The starting design was an 81-residue helical minibinder modelled against a reverse transcriptase zinc-binding domain-containing protein from Brassicaceae. All structures and changes in binding described here were computed, and none was measured.

Target sequence: MLNWNVVVDYSCVLCRQPLESRGHLFFTCLYSAEIWTALTCKLLTHKFTTYWDSIIKLLTDRSLGLERLFLTRYTFQLTLHSIWKERNGRRHGEMHASSAQQIRVLDKPFRNRVSSIGEQGDKRYDACMQVWFGSR

Starting binder sequence: MKTLEELEKESAEKLLKEAKELKKEAEKFDDEIIDELYDRAIKLIKQVIKDLSDDDKFVERMSLLVEALDILYEAEERANQ

The binder lay with its third helix along a mostly helical target surface. Its Phe58, Val59, Met62, Val66 and Leu69 covered a largely nonpolar strip that included target Phe26, Trp52, Leu59, Phe76, Leu80 and Trp84. At one end, binder Glu5, Glu8 and Asp55 formed salt bridges with target Arg22, and Leu4 rested nearby. At the other, binder Asp70 and Glu76 paired with target Arg73 and Arg62, respectively. Each mutant was built on and compared with the working design, the best obtained up to that point.

The mutant p.Glu5Tyr+p.Met62Ile ranked far lower and could not be placed reliably on the target. Glu5, in the first helix, had neutralized target Arg22, while Met62 had lain against target Trp52, Phe76 and Leu80. Either the lost charge or the poorer reach of a short, branched isoleucine could have been responsible.

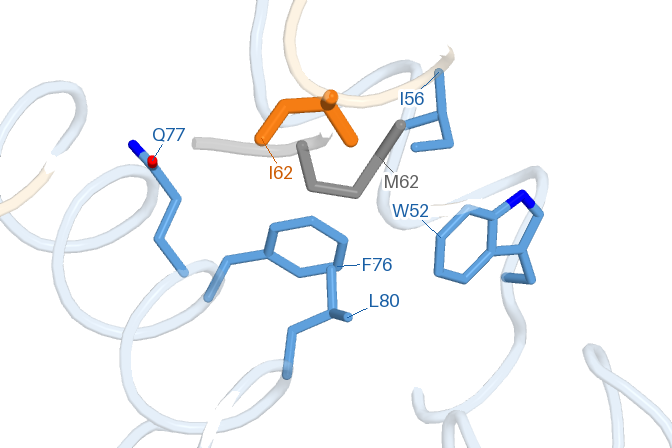
Close-up of p.Met62Ile with target Trp52, Ile56, Phe76, Gln77 and Leu80; in the close-ups, old side chains are gray, new ones orange and target residues blue. Throughout, dashed lines are the polar contacts of just the one model drawn; a bond that most other predictions lack is treated as absent in the text.

The calculation strongly disfavored p.Ser63Thr+p.Asp70Trp, and its binding mode was uncertain. Ser63 had only grazed target Gln77, whereas Asp70 had formed a salt bridge with target Arg73. A bulky, neutral tryptophan could not replace that pairing, although the added methyl group at 63 may also have mattered.

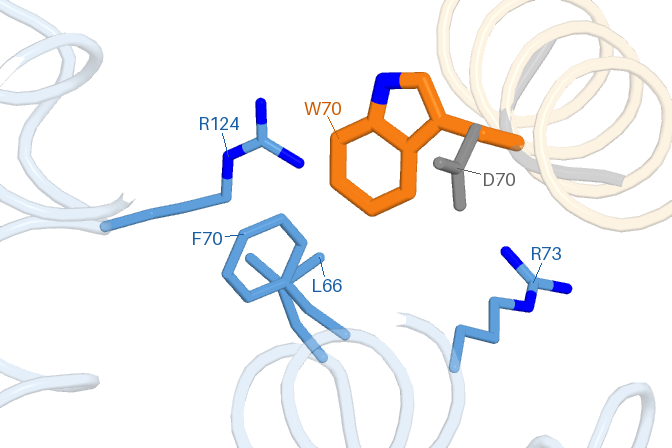
p.Asp70Trp laid onto the earlier pose, with target Leu66, Phe70, Arg73 and Arg124.

The pair p.Glu8Leu+p.Phe58Glu was predicted to be severely damaging. No dependable complex emerged. It removed the carboxylate that Glu8 had offered target Arg22 and put a charge where the Phe58 ring had met target Arg22, Phe26 and Trp52, a probably costly exchange among aromatic neighbors.

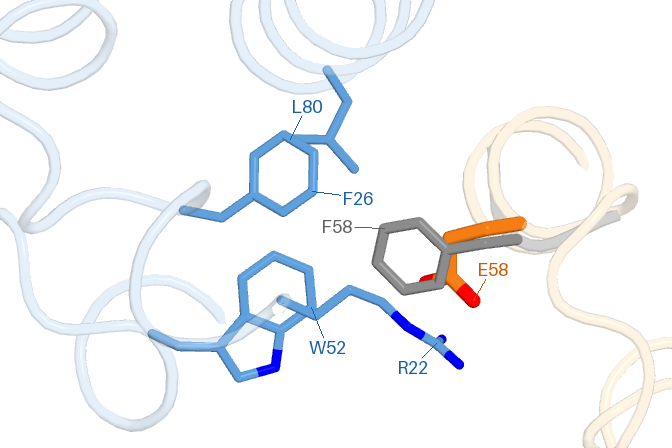
p.Phe58Glu superposed on the earlier pose, with target Arg22, Phe26, Trp52 and Leu80.

With p.Glu5Leu+p.Leu69Ile, the design ranked much worse and had no well-defined position. The acid beside target Arg22 was again removed. Binder Leu69 had fitted against target Leu59 and Thr60, and isoleucine, which branches nearer the backbone, may have suited that space less well.

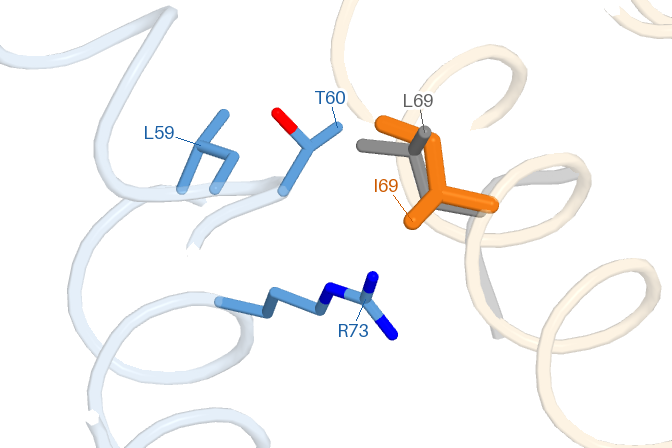
p.Leu69Ile laid onto the earlier pose, with target Leu59, Thr60 and Arg73.

The mutant p.Glu5Arg+p.Glu76Arg was a far poorer predicted binder, without a trustworthy docking arrangement. The two glutamates had paired with target Arg22 and Arg62, so reversing their charges presumably turned attraction into repulsion at both ends of the site.

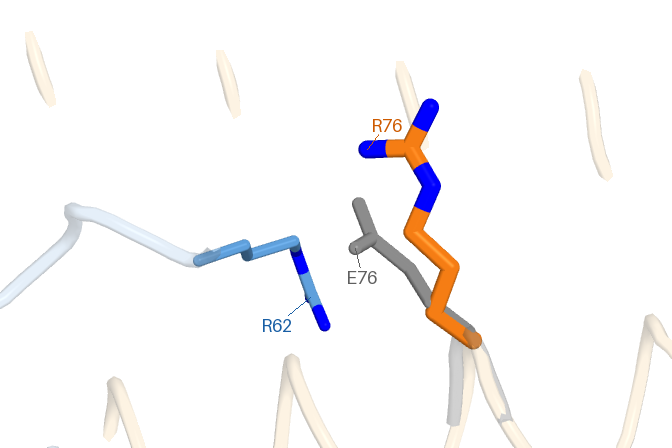
p.Glu76Arg superposed on the earlier pose, with target Arg62.

The combination p.Leu4Gln+p.Glu67Asp ranked higher and became the working design. Leu4 had touched target Arg22, Gly23 and Trp52, of which glutamine kept Trp52. In the third helix, Glu67 had lacked a stable partner, but the shorter Asp67 hydrogen-bonded to target Gln77, as binder Ser63 now did too. This small polar network plausibly contributed, though the two mutations were not separated.

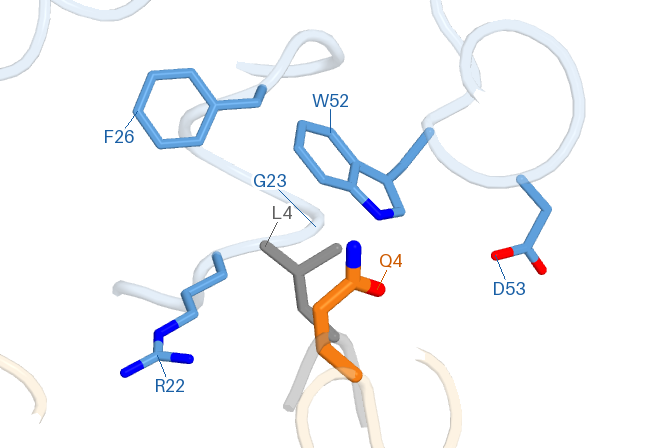
p.Leu4Gln with target Arg22, Gly23, Phe26, Trp52 and Asp53.

The calculation disfavored p.Gln4Leu+p.Glu5Arg. The restored leucine regained contact with target Arg22 and kept Trp52, but Arg5 brought a positive charge close to Arg22, where glutamate had rested against it. Repulsion was a likely cause, in keeping with the earlier losses when Glu5 was replaced.

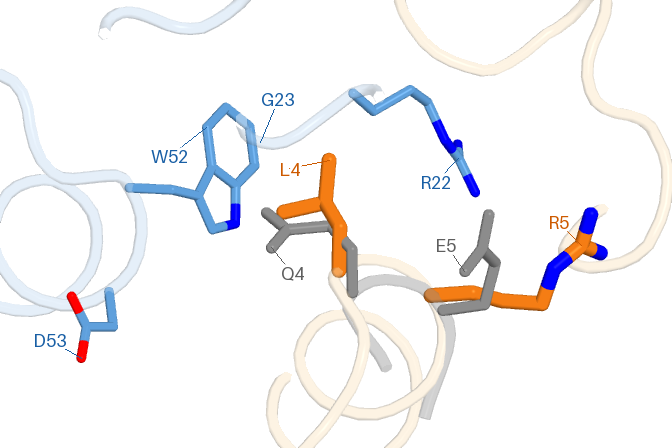
p.Gln4Leu+p.Glu5Arg with target Arg22, Gly23, Trp52 and Asp53.

The mutant p.Gln4Leu+p.Asp70Tyr ranked far lower, and its placement was unresolved. Leucine, replacing the glutamine on target Trp52, had already been compatible with a defined complex. Suspicion therefore fell mainly on the tyrosine, which, like tryptophan before it, gave up the salt bridge to target Arg73.

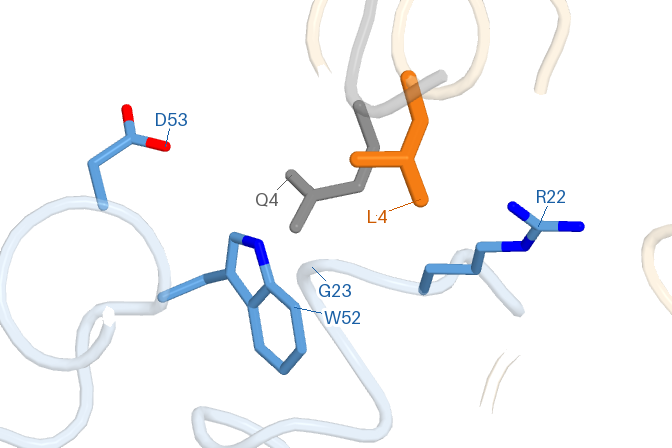
p.Gln4Leu laid onto the earlier pose, with target Arg22, Gly23, Trp52 and Asp53.

Introducing p.Gln4Arg+p.Val66Lys was predicted to be highly damaging and left no credible binding mode. Gln4 had lain on target Trp52, and Val66 had nestled among target Arg73, Phe76 and Gln77. Both mutations added positive charge near target arginines, and the lysine probably also had to bury its charge.

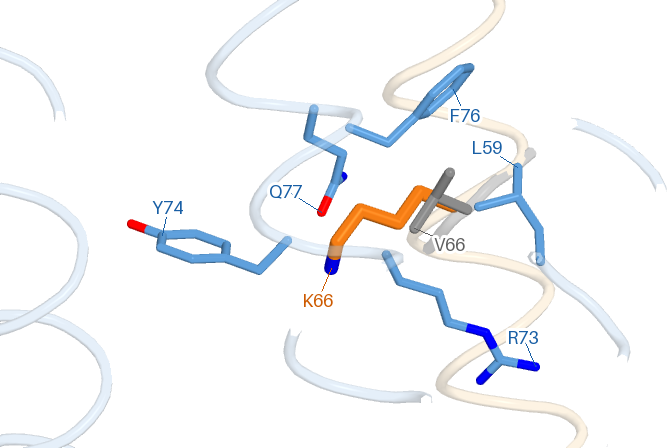
p.Val66Lys superposed on the earlier pose, with target Leu59, Arg73, Tyr74, Phe76 and Gln77.

The pair p.Asp70Glu+p.Glu77Asp was predicted to be tolerated, ranking about level with the working design, and was not carried forward. Glu70 preserved the salt bridge to target Arg73 and also lay against that residue. Binder Asp77 formed a salt bridge with target Arg124, which Glu77 had only brushed. The added contacts brought no evident net benefit.

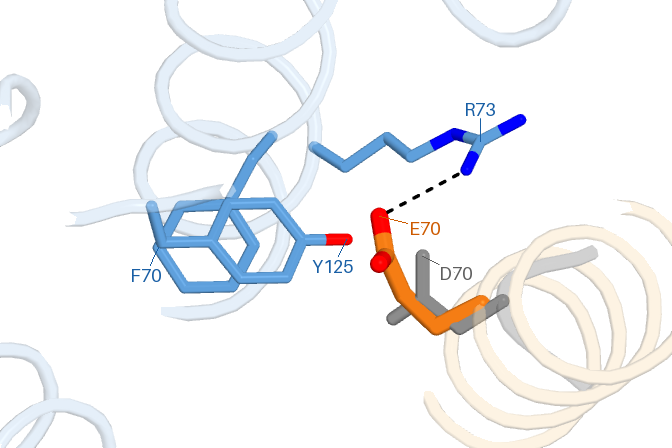
p.Asp70Glu with target Phe70, Arg73 and Tyr125.

The mutant p.Val59Tyr+p.Asp70Asn was a poorer predicted binder. Tyr59 retained the valine's contacts with target Leu80, His81 and Trp84 and added a hydrogen bond to His81. Asn70 held target Arg73 through a hydrogen bond in place of a salt bridge. The lost charge may have outweighed any gain, or the larger ring may itself have been a burden.

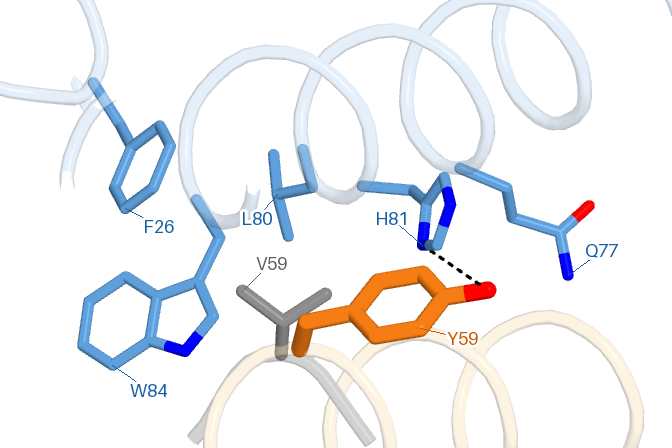
p.Val59Tyr with target Phe26, Gln77, Leu80, His81 and Trp84.

With p.Val59Phe+p.Leu69Tyr, the design ranked far worse and could not be docked with confidence. Aromatic rings replaced the valine facing target Leu80, His81 and Trp84 and the leucine facing target Leu59 and Thr60. Crowding was plausible, perhaps more at binder position 69, since a ring at 59 had previously allowed a defined complex.

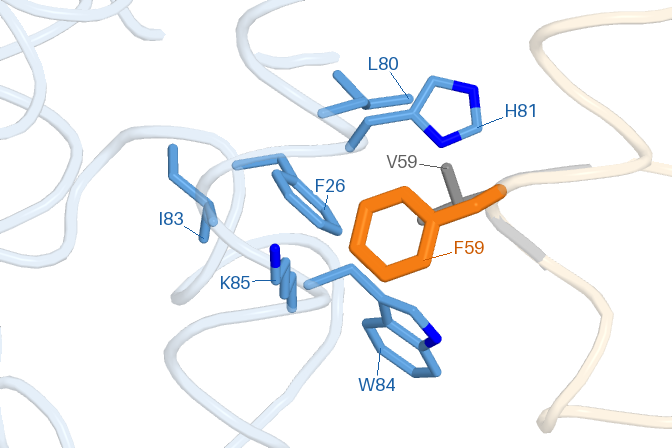
p.Val59Phe laid onto the earlier pose, with target Phe26, Leu80, His81, Ile83, Trp84 and Lys85.

The calculation heavily disfavored p.Leu7Asn+p.Ser63Gln and gave no reliable complex. Leu7, in the first helix, had scarcely reached target Asp53, whereas Ser63 had been hydrogen-bonded to target Gln77. The longer glutamine may not have fitted that close approach.

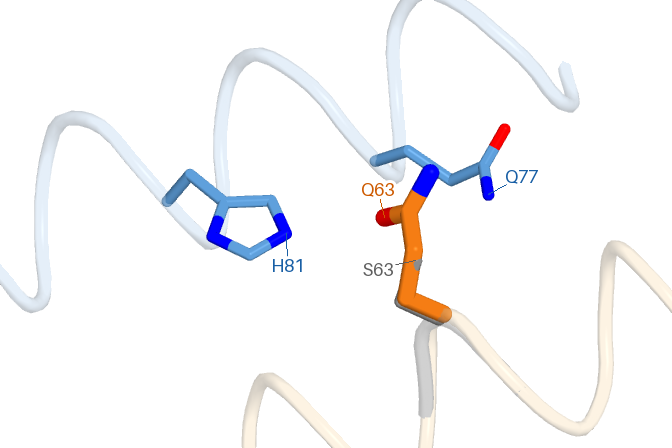
p.Ser63Gln superposed on the earlier pose, with target Gln77 and His81.

The mutant p.Leu7Gln+p.Ser11Asp was a better predicted binder and was adopted as the working design. Neither new residue made lasting contact with the target, and the marginal contact of Leu7 with target Asp53 disappeared. Farther away, binder Tyr73 left target Leu66, settled against target Arg73 and hydrogen-bonded to the backbone of target Thr60. Local contacts did not explain the gain, although extra negative charge may have suited the arginine-rich site.

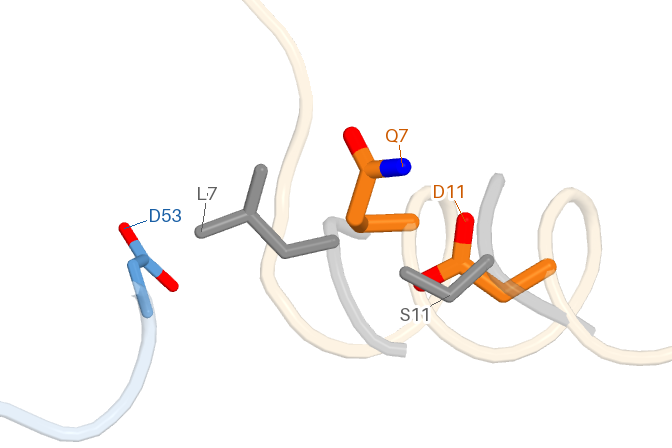
p.Leu7Gln+p.Ser11Asp with target Asp53.

The pair p.Asp70Glu+p.Glu76Asp ranked much lower, with an uncertain binding mode, despite preserving both charges. The original acids had paired with target Arg73 and Arg62, respectively. Because Glu70 had been tolerated in an earlier background, the likelier explanation was that Asp76 fell short of Arg62.

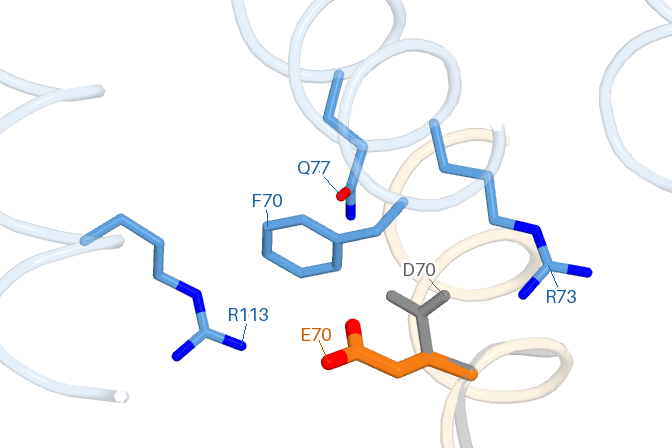
p.Asp70Glu laid onto the earlier pose, with target Phe70, Arg73, Gln77 and Arg113.

The mutant p.Ser63Ala+p.Glu74Asp was predicted to be very damaging, and its position on the target was poorly defined. Alanine lacked the hydroxyl with which Ser63 had bonded to target Gln77, while Glu74 had only skimmed target Arg124. Together with the threonine and glutamine results, this suggested that both the size and the hydroxyl of serine mattered, although it was never changed alone.

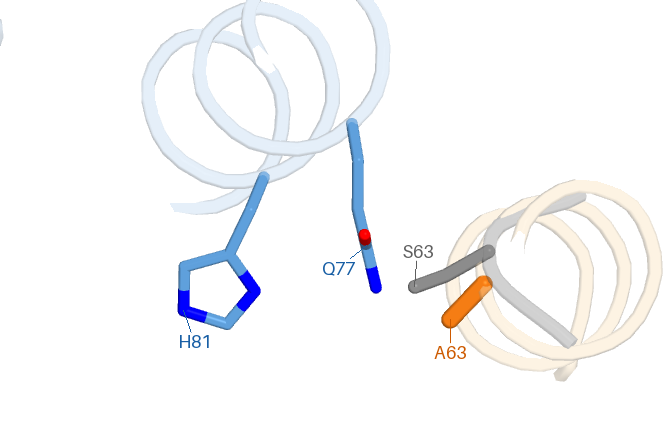
p.Ser63Ala with target Gln77 and His81.

The combination p.Gln4Met+p.Phe58Leu ranked far worse, and the binder shifted on the target. Gln4 had by then rested on target Arg22, and methionine extended to target Leu25, Phe26 and Trp84 as well. Leu58 kept Phe26 and reached Trp84 but lost the phenylalanine's contacts with Arg22 and Trp52. Binder Asp11 picked up a salt bridge to Arg22 as Glu8 and Asp55 lost theirs. The new nonpolar contacts apparently did not compensate for the disrupted arrangement.

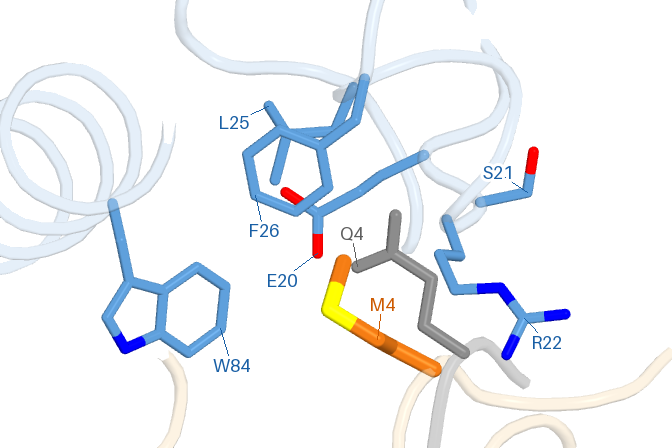
p.Gln4Met, with the old binder laid onto the new pose, and target Glu20, Ser21, Arg22, Leu25, Phe26 and Trp84.

The calculation strongly disfavored p.Arg61Phe+p.Glu74His. Phe61 removed a positive charge near target Arg22 but found no partner, and His74 lay against target Arg124, which the glutamate had hardly touched. Binder Tyr73 returned to target Leu66, losing its contacts with target Thr60 and Arg73. These changes did not clearly account for so large a drop.

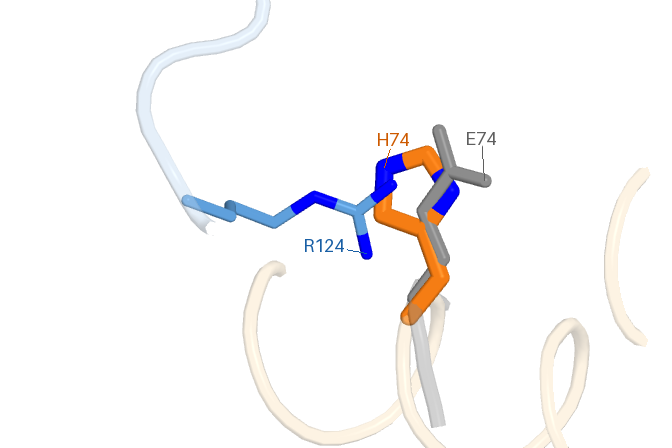
p.Glu74His with target Arg124.

The mutant p.Val48Ile+p.Tyr73Asp was predicted to be advantageous and became the working design. Position 48, in the second helix, stayed clear of the target. Binder Tyr73 had lain against target Arg62, Leu69 and Arg73 and bonded to the Thr60 backbone, whereas Asp73 formed salt bridges with both arginines. Binder Glu5 and Leu69 also regained contact with target Arg22 and Leu59, respectively. Charge pairing was the likely source of the gain, though an internal effect of Ile48 was not excluded.

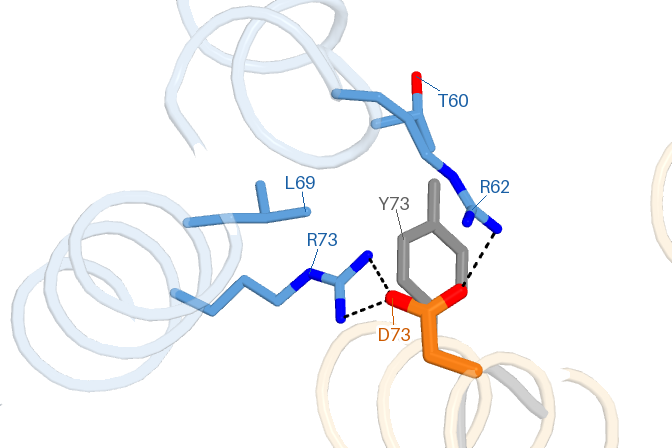
p.Tyr73Asp with target Thr60, Arg62, Leu69 and Arg73.

The best design overall carried p.Leu4Gln+p.Leu7Gln+p.Ser11Asp+p.Val48Ile+p.Glu67Asp+p.Tyr73Asp. It ranked far higher than the starting design, and its interface was predicted with confidence.

Final binder sequence: MKTQEEQEKEDAEKLLKEAKELKKEAEKFDDEIIDELYDRAIKLIKQIIKDLSDDDKFVERMSLLVDALDILDEAEERANQ

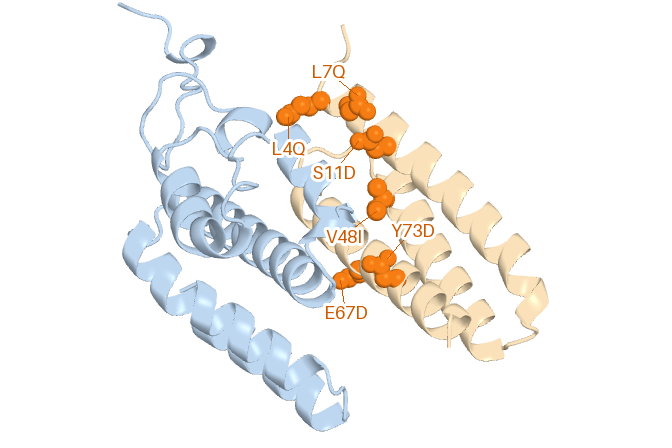
The whole final complex, with the target pale blue, the binder pale orange and side chains that differ from the start as orange spheres.

The predictions favored a closely fitted nonpolar center flanked by acids, although paired mutations left individual contributions uncertain. On the binder, the center comprised an aromatic Phe58 against target Phe26 and Trp52, a flexible Met62 against target Trp52, Phe76 and Leu80, and aliphatic Val59, Val66 and Leu69. Beside it, a small hydroxyl at 63 and a short acid at 67 suited target Gln77. Around target Arg22, the favored designs kept Glu5, Glu8 and Asp55, with glutamine at 4. At the opposite end, they offered Asp70 and Asp73 to target Arg73, and Asp73 and the longer Glu76 to target Arg62. The calculation disfavored mutants that added positive charge near these arginines, removed the acids facing them, placed charge in the nonpolar center or introduced large rings at binder positions 59, 69 or 70.